Nanobody variants against a CYTH domain-containing protein

The target, a CYTH domain-containing protein from the Patescibacteria group: MQNEIEVRFLEINKDELLEKLKVLGADDHGEVMLEEVIIYDPELTWLKEKRFIRLRKSGENITCTYKEHRAQAVDGAHEIEFNVTDLDKACDLFEKIGLPPFRRQQKKRHTLTLGDTTIDIDTWPNIPTYVELEGPSEETLRTVAKNLGFDWGKEAVFDDAKMVIEGRYGIPVGTLRWFTFDRIE

The starting nanobody, numbered sequentially along its chain: EVQLVESGGGLVQPGGSLRLSCAASGFTFDRYLTAWFRQAPGKEREGVSGISSITGATYYADSVKGRFTISSDNAKNTVYLQMNSLRPEDTAVYYCARDVFDDDDSDSEFGEYYWGKGTLVTVSS

All structures and effects described here are computed predictions, untested by experiment.

1. Q: How does Y59F/S108N compare with the starting nanobody? A: It is expected to be a much stronger binder and becomes the best design so far. In CDR2, F59 keeps tyrosine's contacts with target I171, P172 and I184, a nonpolar patch that may have little use for a hydroxyl. CDR3 residue 108, previously without a steady contact, now grazes target R54 and W124. The pose shifts, bringing framework R45 against target F102 and the T175 backbone, and framework W115 against target L44. Neither mutation can be credited alone.

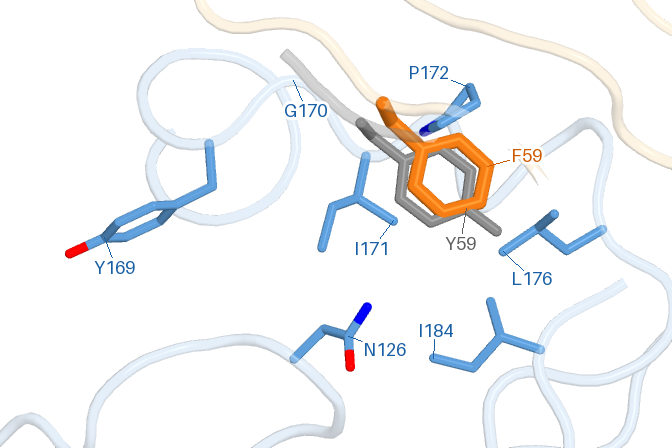
Y59F near target I171, P172 and I184, with the old side chain gray, the new one orange and target residues blue. The close-ups each come from a single predicted structure, whose polar contacts are dashed; the text goes by what most predictions agree on, which may be fewer bonds.

2. Q: What does F59M/A97P do to the best design so far? A: The predicted effect is strongly negative. No reliable pose emerges. Flexible methionine may cover target I171, P172 and I184 less well than a flat ring, while proline could distort the base of CDR3, where A97 only brushed target T175.

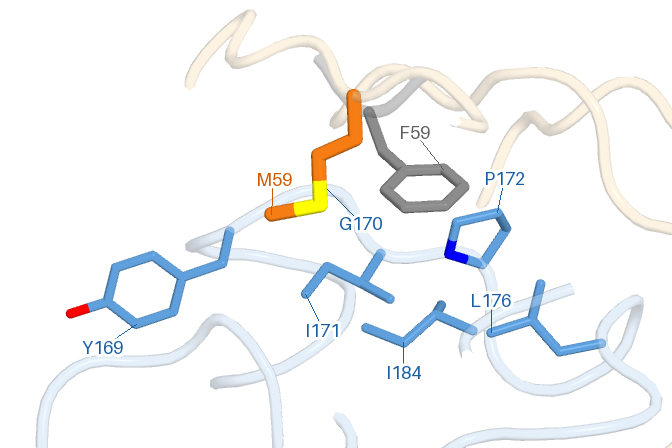
F59M laid onto the earlier pose, near target I171, P172 and I184.

3. Q: How does T55L/E109L fare? A: It scores far below the best design so far. In CDR2, T55 hydrogen-bonded to the backbone of target G167 and R168, which leucine's side chain cannot do. In CDR3, E109 lay against target F52. With no dependable model of the complex, the lost hydroxyl and lost charge both remain possible causes.

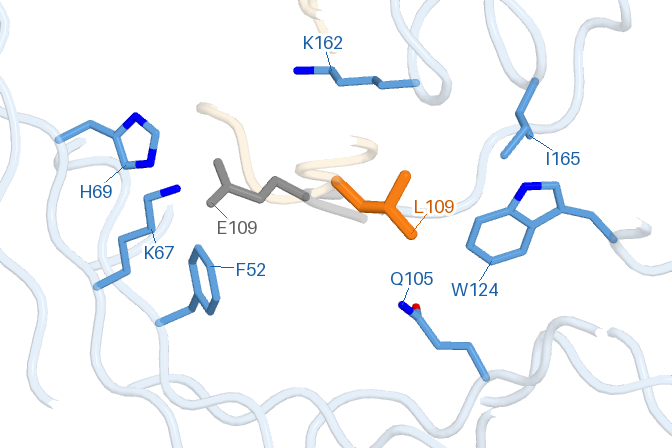
E109L laid onto the earlier pose, near target F52, K67 and K162.

4. Q: What is the effect of A35I/S52D? A: It is predicted to be very damaging. Binder A35, in CDR1, rested on target P172, and S52, in CDR2, hydrogen-bonded to the target G167 backbone. In a shifted pose, I35 and D52 merely skim target E166 and M163, respectively, and binder L33 loses target G170 and P172. These close-fitting sites may not accept extra bulk or charge.

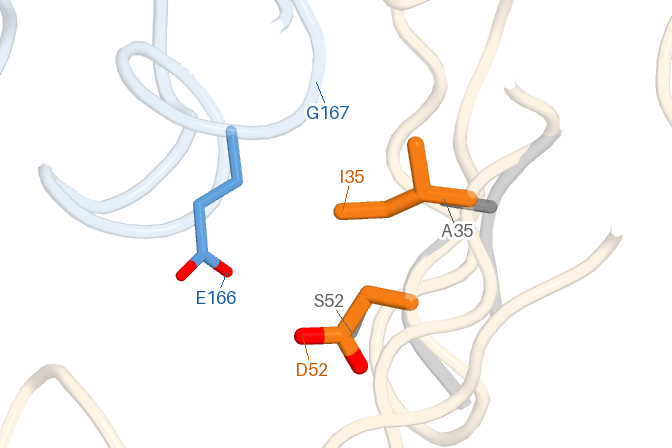
S52D and A35I near target E166 and G167, with the old binder laid onto the new pose.

5. Q: What follows from F110A/Y113N in CDR3? A: This variant is expected to be a weaker binder. F110 lay against target R103, K162, I165 and V173, whereas alanine makes only a backbone hydrogen bond to K162. Y113 covered target E166, G174 and T175 and hydrogen-bonded to the first two, but asparagine just grazes target L47 and K48. Losing two rings probably costs packing, and several framework contacts disappear too.

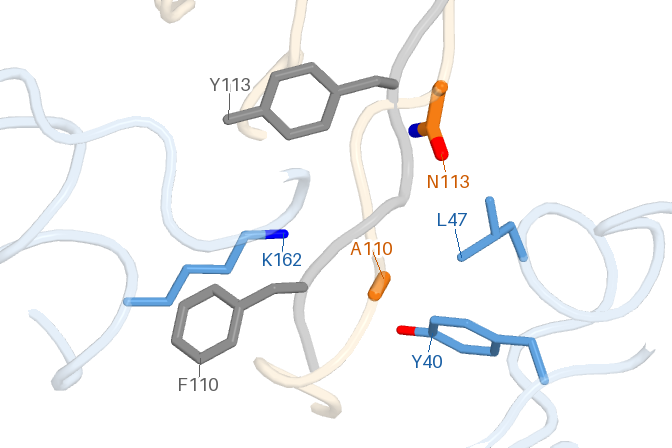
F110A and Y113N near target Y40, L47 and K162, with the old binder laid onto the new pose.

6. Q: What about F110I/Y113A at the same positions? A: It scores far below the best design so far. The complex cannot be modelled with confidence. Isoleucine keeps position 110 nonpolar but changes its shape, and alanine offers neither the ring nor the hydroxyl that Y113 presented to target E166. Both variants that remove Y113 suffer, though both also alter F110.

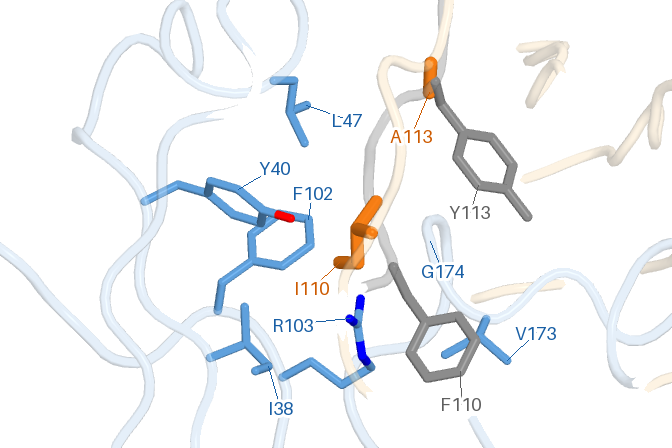
F110I and Y113A laid onto the earlier pose, near target Y40, R103, V173 and G174.

7. Q: How does L33V/F101L compare? A: It is predicted to be advantageous and becomes the best design so far. In CDR1, V33 retains leucine's contacts with target E166, G170 and P172. In CDR3, L101 stays against target M163 and E166 but gives up phenylalanine's contact with G167. Smaller nonpolar side chains may sit more comfortably against this helix, although the contacts themselves do not explain the gain.

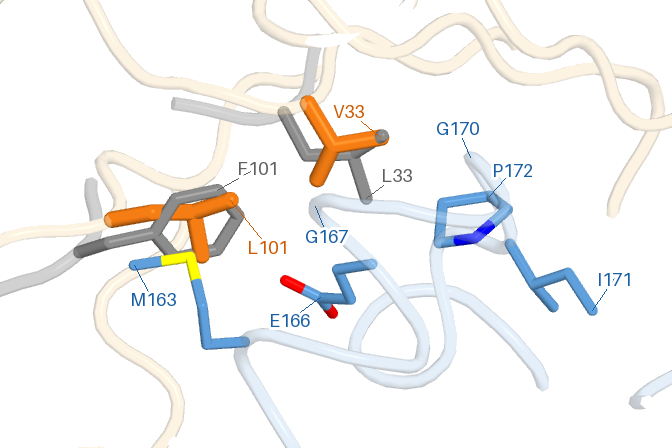
L33V and F101L near target M163, E166, G170 and P172.

8. Q: What happens with V33M/I51Q? A: The predicted effect is strongly negative. No trustworthy pose is found. Methionine may be too long for the space V33 occupied beside target E166, G170 and P172. In CDR2, I51 hardly reached target G170, so glutamine there might instead disturb the nanobody's own packing.

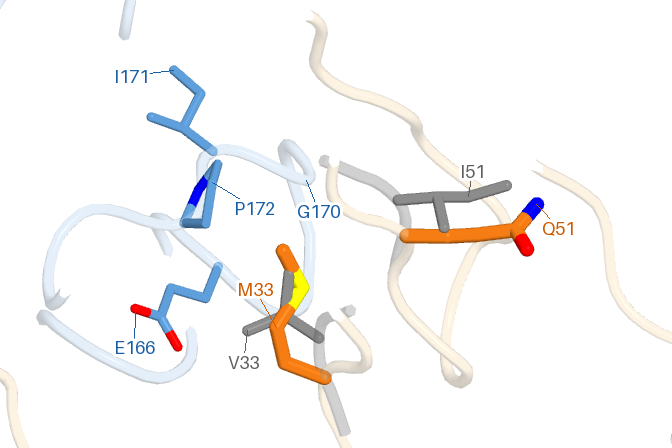
V33M and I51Q near target E166, G170 and P172.

9. Q: How does F59Y/N108Y fare? A: It is expected to be a much weaker binder. Binder Y59 keeps target I171 and I184 but loses P172. Where N108 touched target K162, Y108 adds packing on Q105, W124 and V173 and hydrogen bonds to E36 and Q105. However, framework E44, R45 and W115 lose target R177, F102 and L44, respectively. The new local contacts may come at the expense of the wider fit.

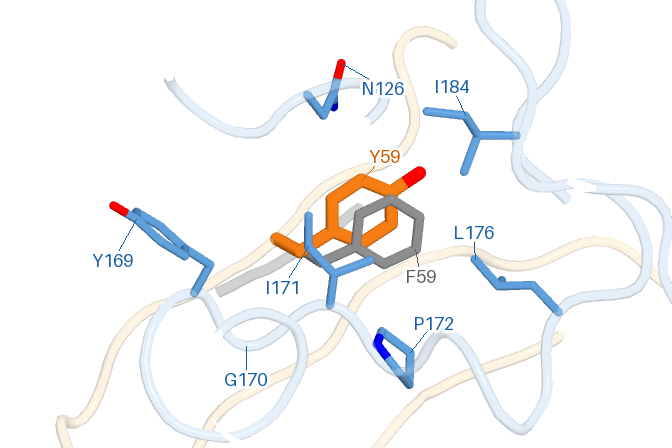
F59Y near target I171, P172 and I184.

10. Q: What is the outcome of F59Y/D107P? A: It scores far below the best design so far. Its placement on the target is uncertain. Binder D107 only brushed target H69, but proline could restrict the shape of CDR3. The hydroxyl again returns to the nonpolar patch at target I171 and P172, so this result fits a preference for F59 without isolating it.

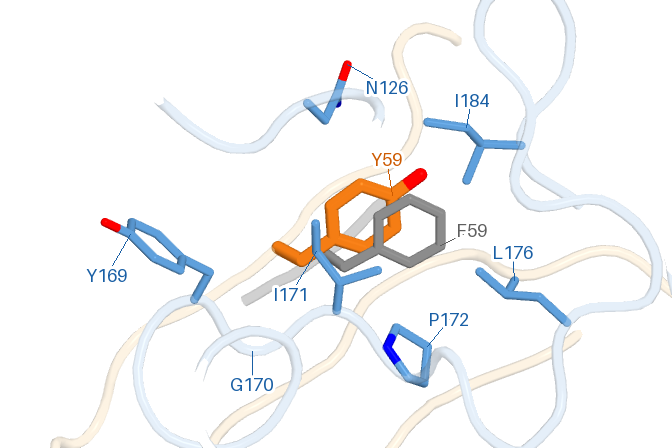
F59Y beside target I171, P172, L176 and I184.

11. Q: What does R31N/F59I do? A: The pair is predicted to be very damaging. No convincing pose results. In CDR1, asparagine shortens the side chain that rested on target M163. At binder position 59, branched isoleucine may match target I171, P172 and I184 poorly, suggesting that nonpolar character alone may not suffice.

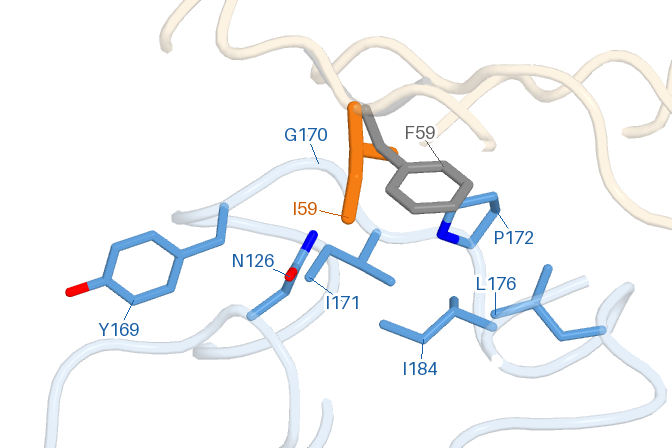
F59I laid onto the earlier pose, near target I171, P172 and I184.

12. Q: What is the effect of D99R/G111L in CDR3? A: This variant is expected to be a stronger binder and becomes the best design so far. D99 formed a salt bridge with target K162 but sat near the like-charged E166, and R99 pairs with E166 instead. Glycine barely reached the target, whereas L111 nestles against K162, V173 and G174. Binder E109 also gains salt bridges with target R103 and K162, and binder F110 meets target R51. Better charge matching and added packing may both contribute.

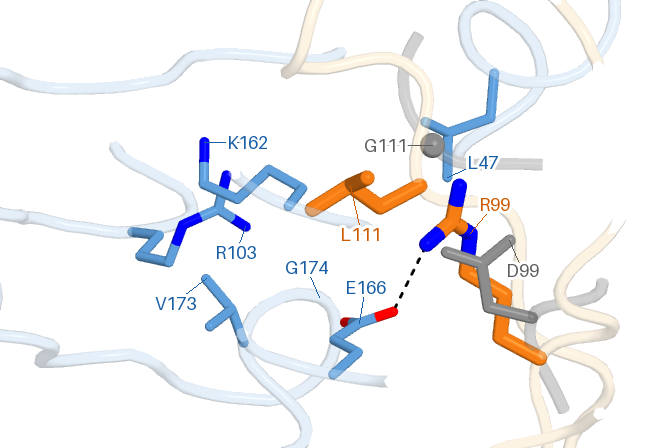
G111L and D99R near target K162, E166, V173 and G174.

13. Q: How does S52R/D104T compare? A: The predicted effect is strongly negative. No reliable pose is obtained. Binder D104, in CDR3, had no lasting target contact, whereas S52 hydrogen-bonded to the target G167 backbone. Arginine may be too large there, consistent with the earlier variant carrying S52D, though neither mutation was tried alone.

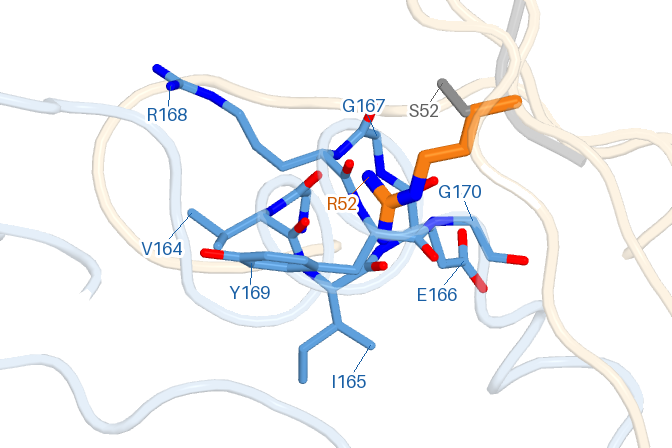
S52R laid onto the earlier pose, near target E166, G167 and R168.

14. Q: What follows from L101N/E112W in CDR3? A: It scores far below the best design so far. N101 keeps target M163 and hydrogen-bonds to D159 and the D160 backbone, but loses leucine's contact with E166. E112 only skimmed target K48, while W112 lies on target G174. The pose shifts and binder V33 and A35 both leave target P172, a loss that may outweigh the new bonds.

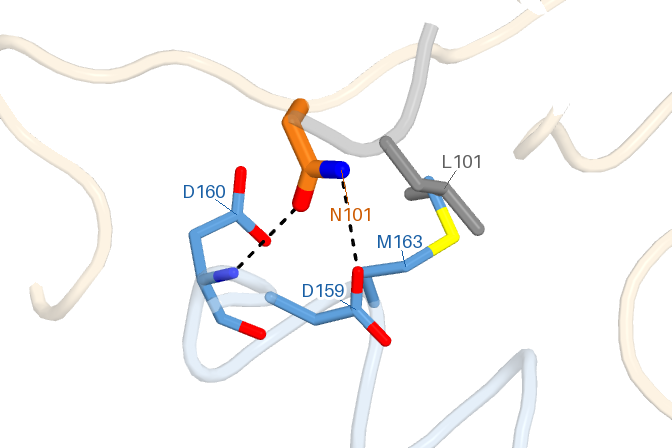
L101N near target D159, D160 and M163, with the old binder laid onto the new pose.

15. Q: How does L101F/F110M fare? A: It is expected to be a weaker binder. Binder F101 regains target G167 alongside M163 and E166. Binder F110 has by now moved onto target K50, R51 and F52, and methionine trades R51 for K67 and H69. Binder E109 loses its hydrogen bond to target Q105, and L111 loses target G174, so the pair may unsettle CDR3.

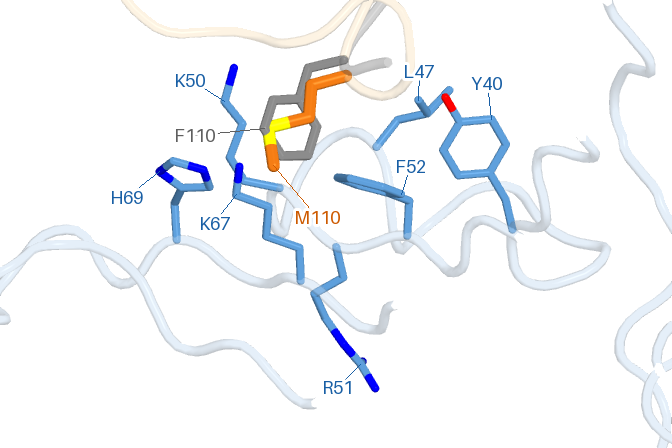
F110M near target K50, R51, F52, K67 and H69.

16. Q: What does A57N/F110L do? A: It is predicted to be tolerated, scoring about level with the best design so far, and is not carried forward. In CDR2, N57 keeps alanine's contact with target Y169 and adds a hydrogen bond to the R168 backbone. Binder L110 holds target K50 and F52 but loses R51. Both mutations may be neutral, or they may offset each other.

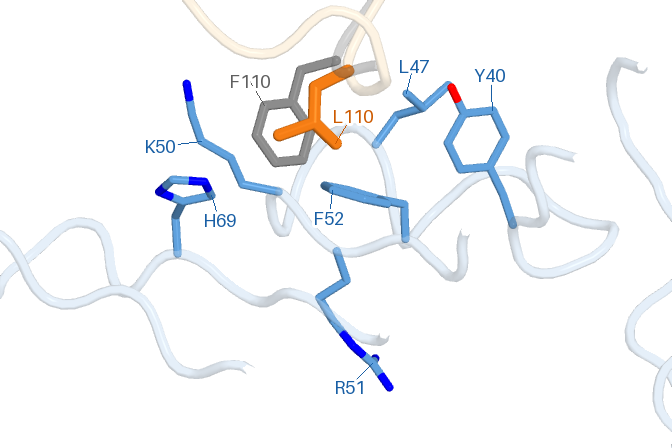
F110L near target K50, R51 and F52.

17. Q: What is the outcome of A57P/L111H? A: It is predicted to be very damaging. The model finds no dependable pose. Proline could distort CDR2 where A57 met target Y169, and the more polar histidine may fit poorly where L111 lay against target K162, V173 and G174.

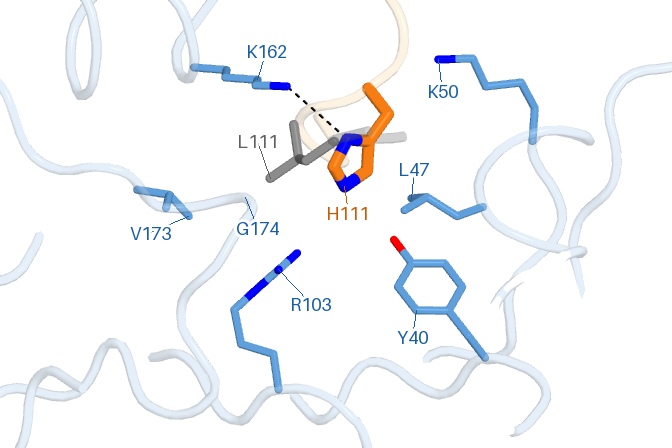
L111H laid onto the earlier pose, near target K162, V173 and G174.

The best design overall is variant 12, which carries L33V/Y59F/D99R/F101L/S108N/G111L and is expected to be a much stronger binder than the starting nanobody.

Its sequence: EVQLVESGGGLVQPGGSLRLSCAASGFTFDRYVTAWFRQAPGKEREGVSGISSITGATFYADSVKGRFTISSDNAKNTVYLQMNSLRPEDTAVYYCARRVLDDDDSDNEFLEYYWGKGTLVTVSS

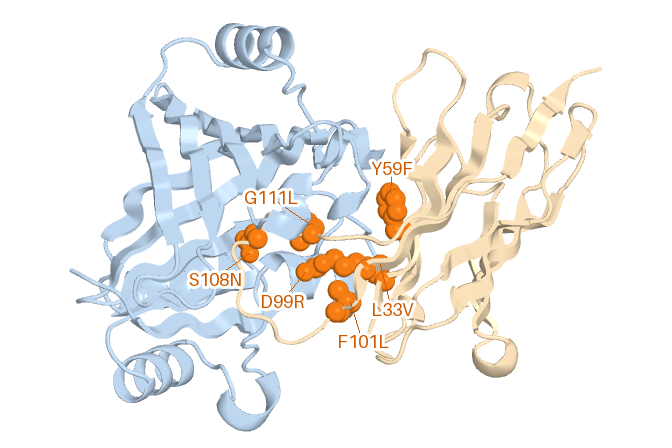
The final complex, with the target pale blue, the binder pale orange and side chains that differ from the start as orange spheres.

What does this target want from a binder? Mutations came in pairs, so single-position preferences are inferences. The predictions favor close coverage of the target from K162 to T175, especially P172, using compact V33 and A35 and the ring of F59. They favor small hydroxyl-bearing side chains at binder positions 52 and 55, which bond to the backbone of target G167 and R168.

In CDR3, the favored arrangement has positive R99 and the hydroxyl of Y113 meeting target E166, with leucines at 101 and 111 against target M163 and V173, respectively. Acidic D107 pairs with target R54 and K67, and E109 with target R103 and K162. Binder position 110 appears to accept phenylalanine or leucine beside target F52. Framework E44, R45 and W115 extend the interface to target R177, F102 and T175.

The predictions argue against extra bulk at binder positions 33, 35 and 52, replacing F59 or Y113, polar residues at 101 or 111, and prolines at 57, 97 or 107. They also disfavor new contacts that come with the loss of the hold on target P172.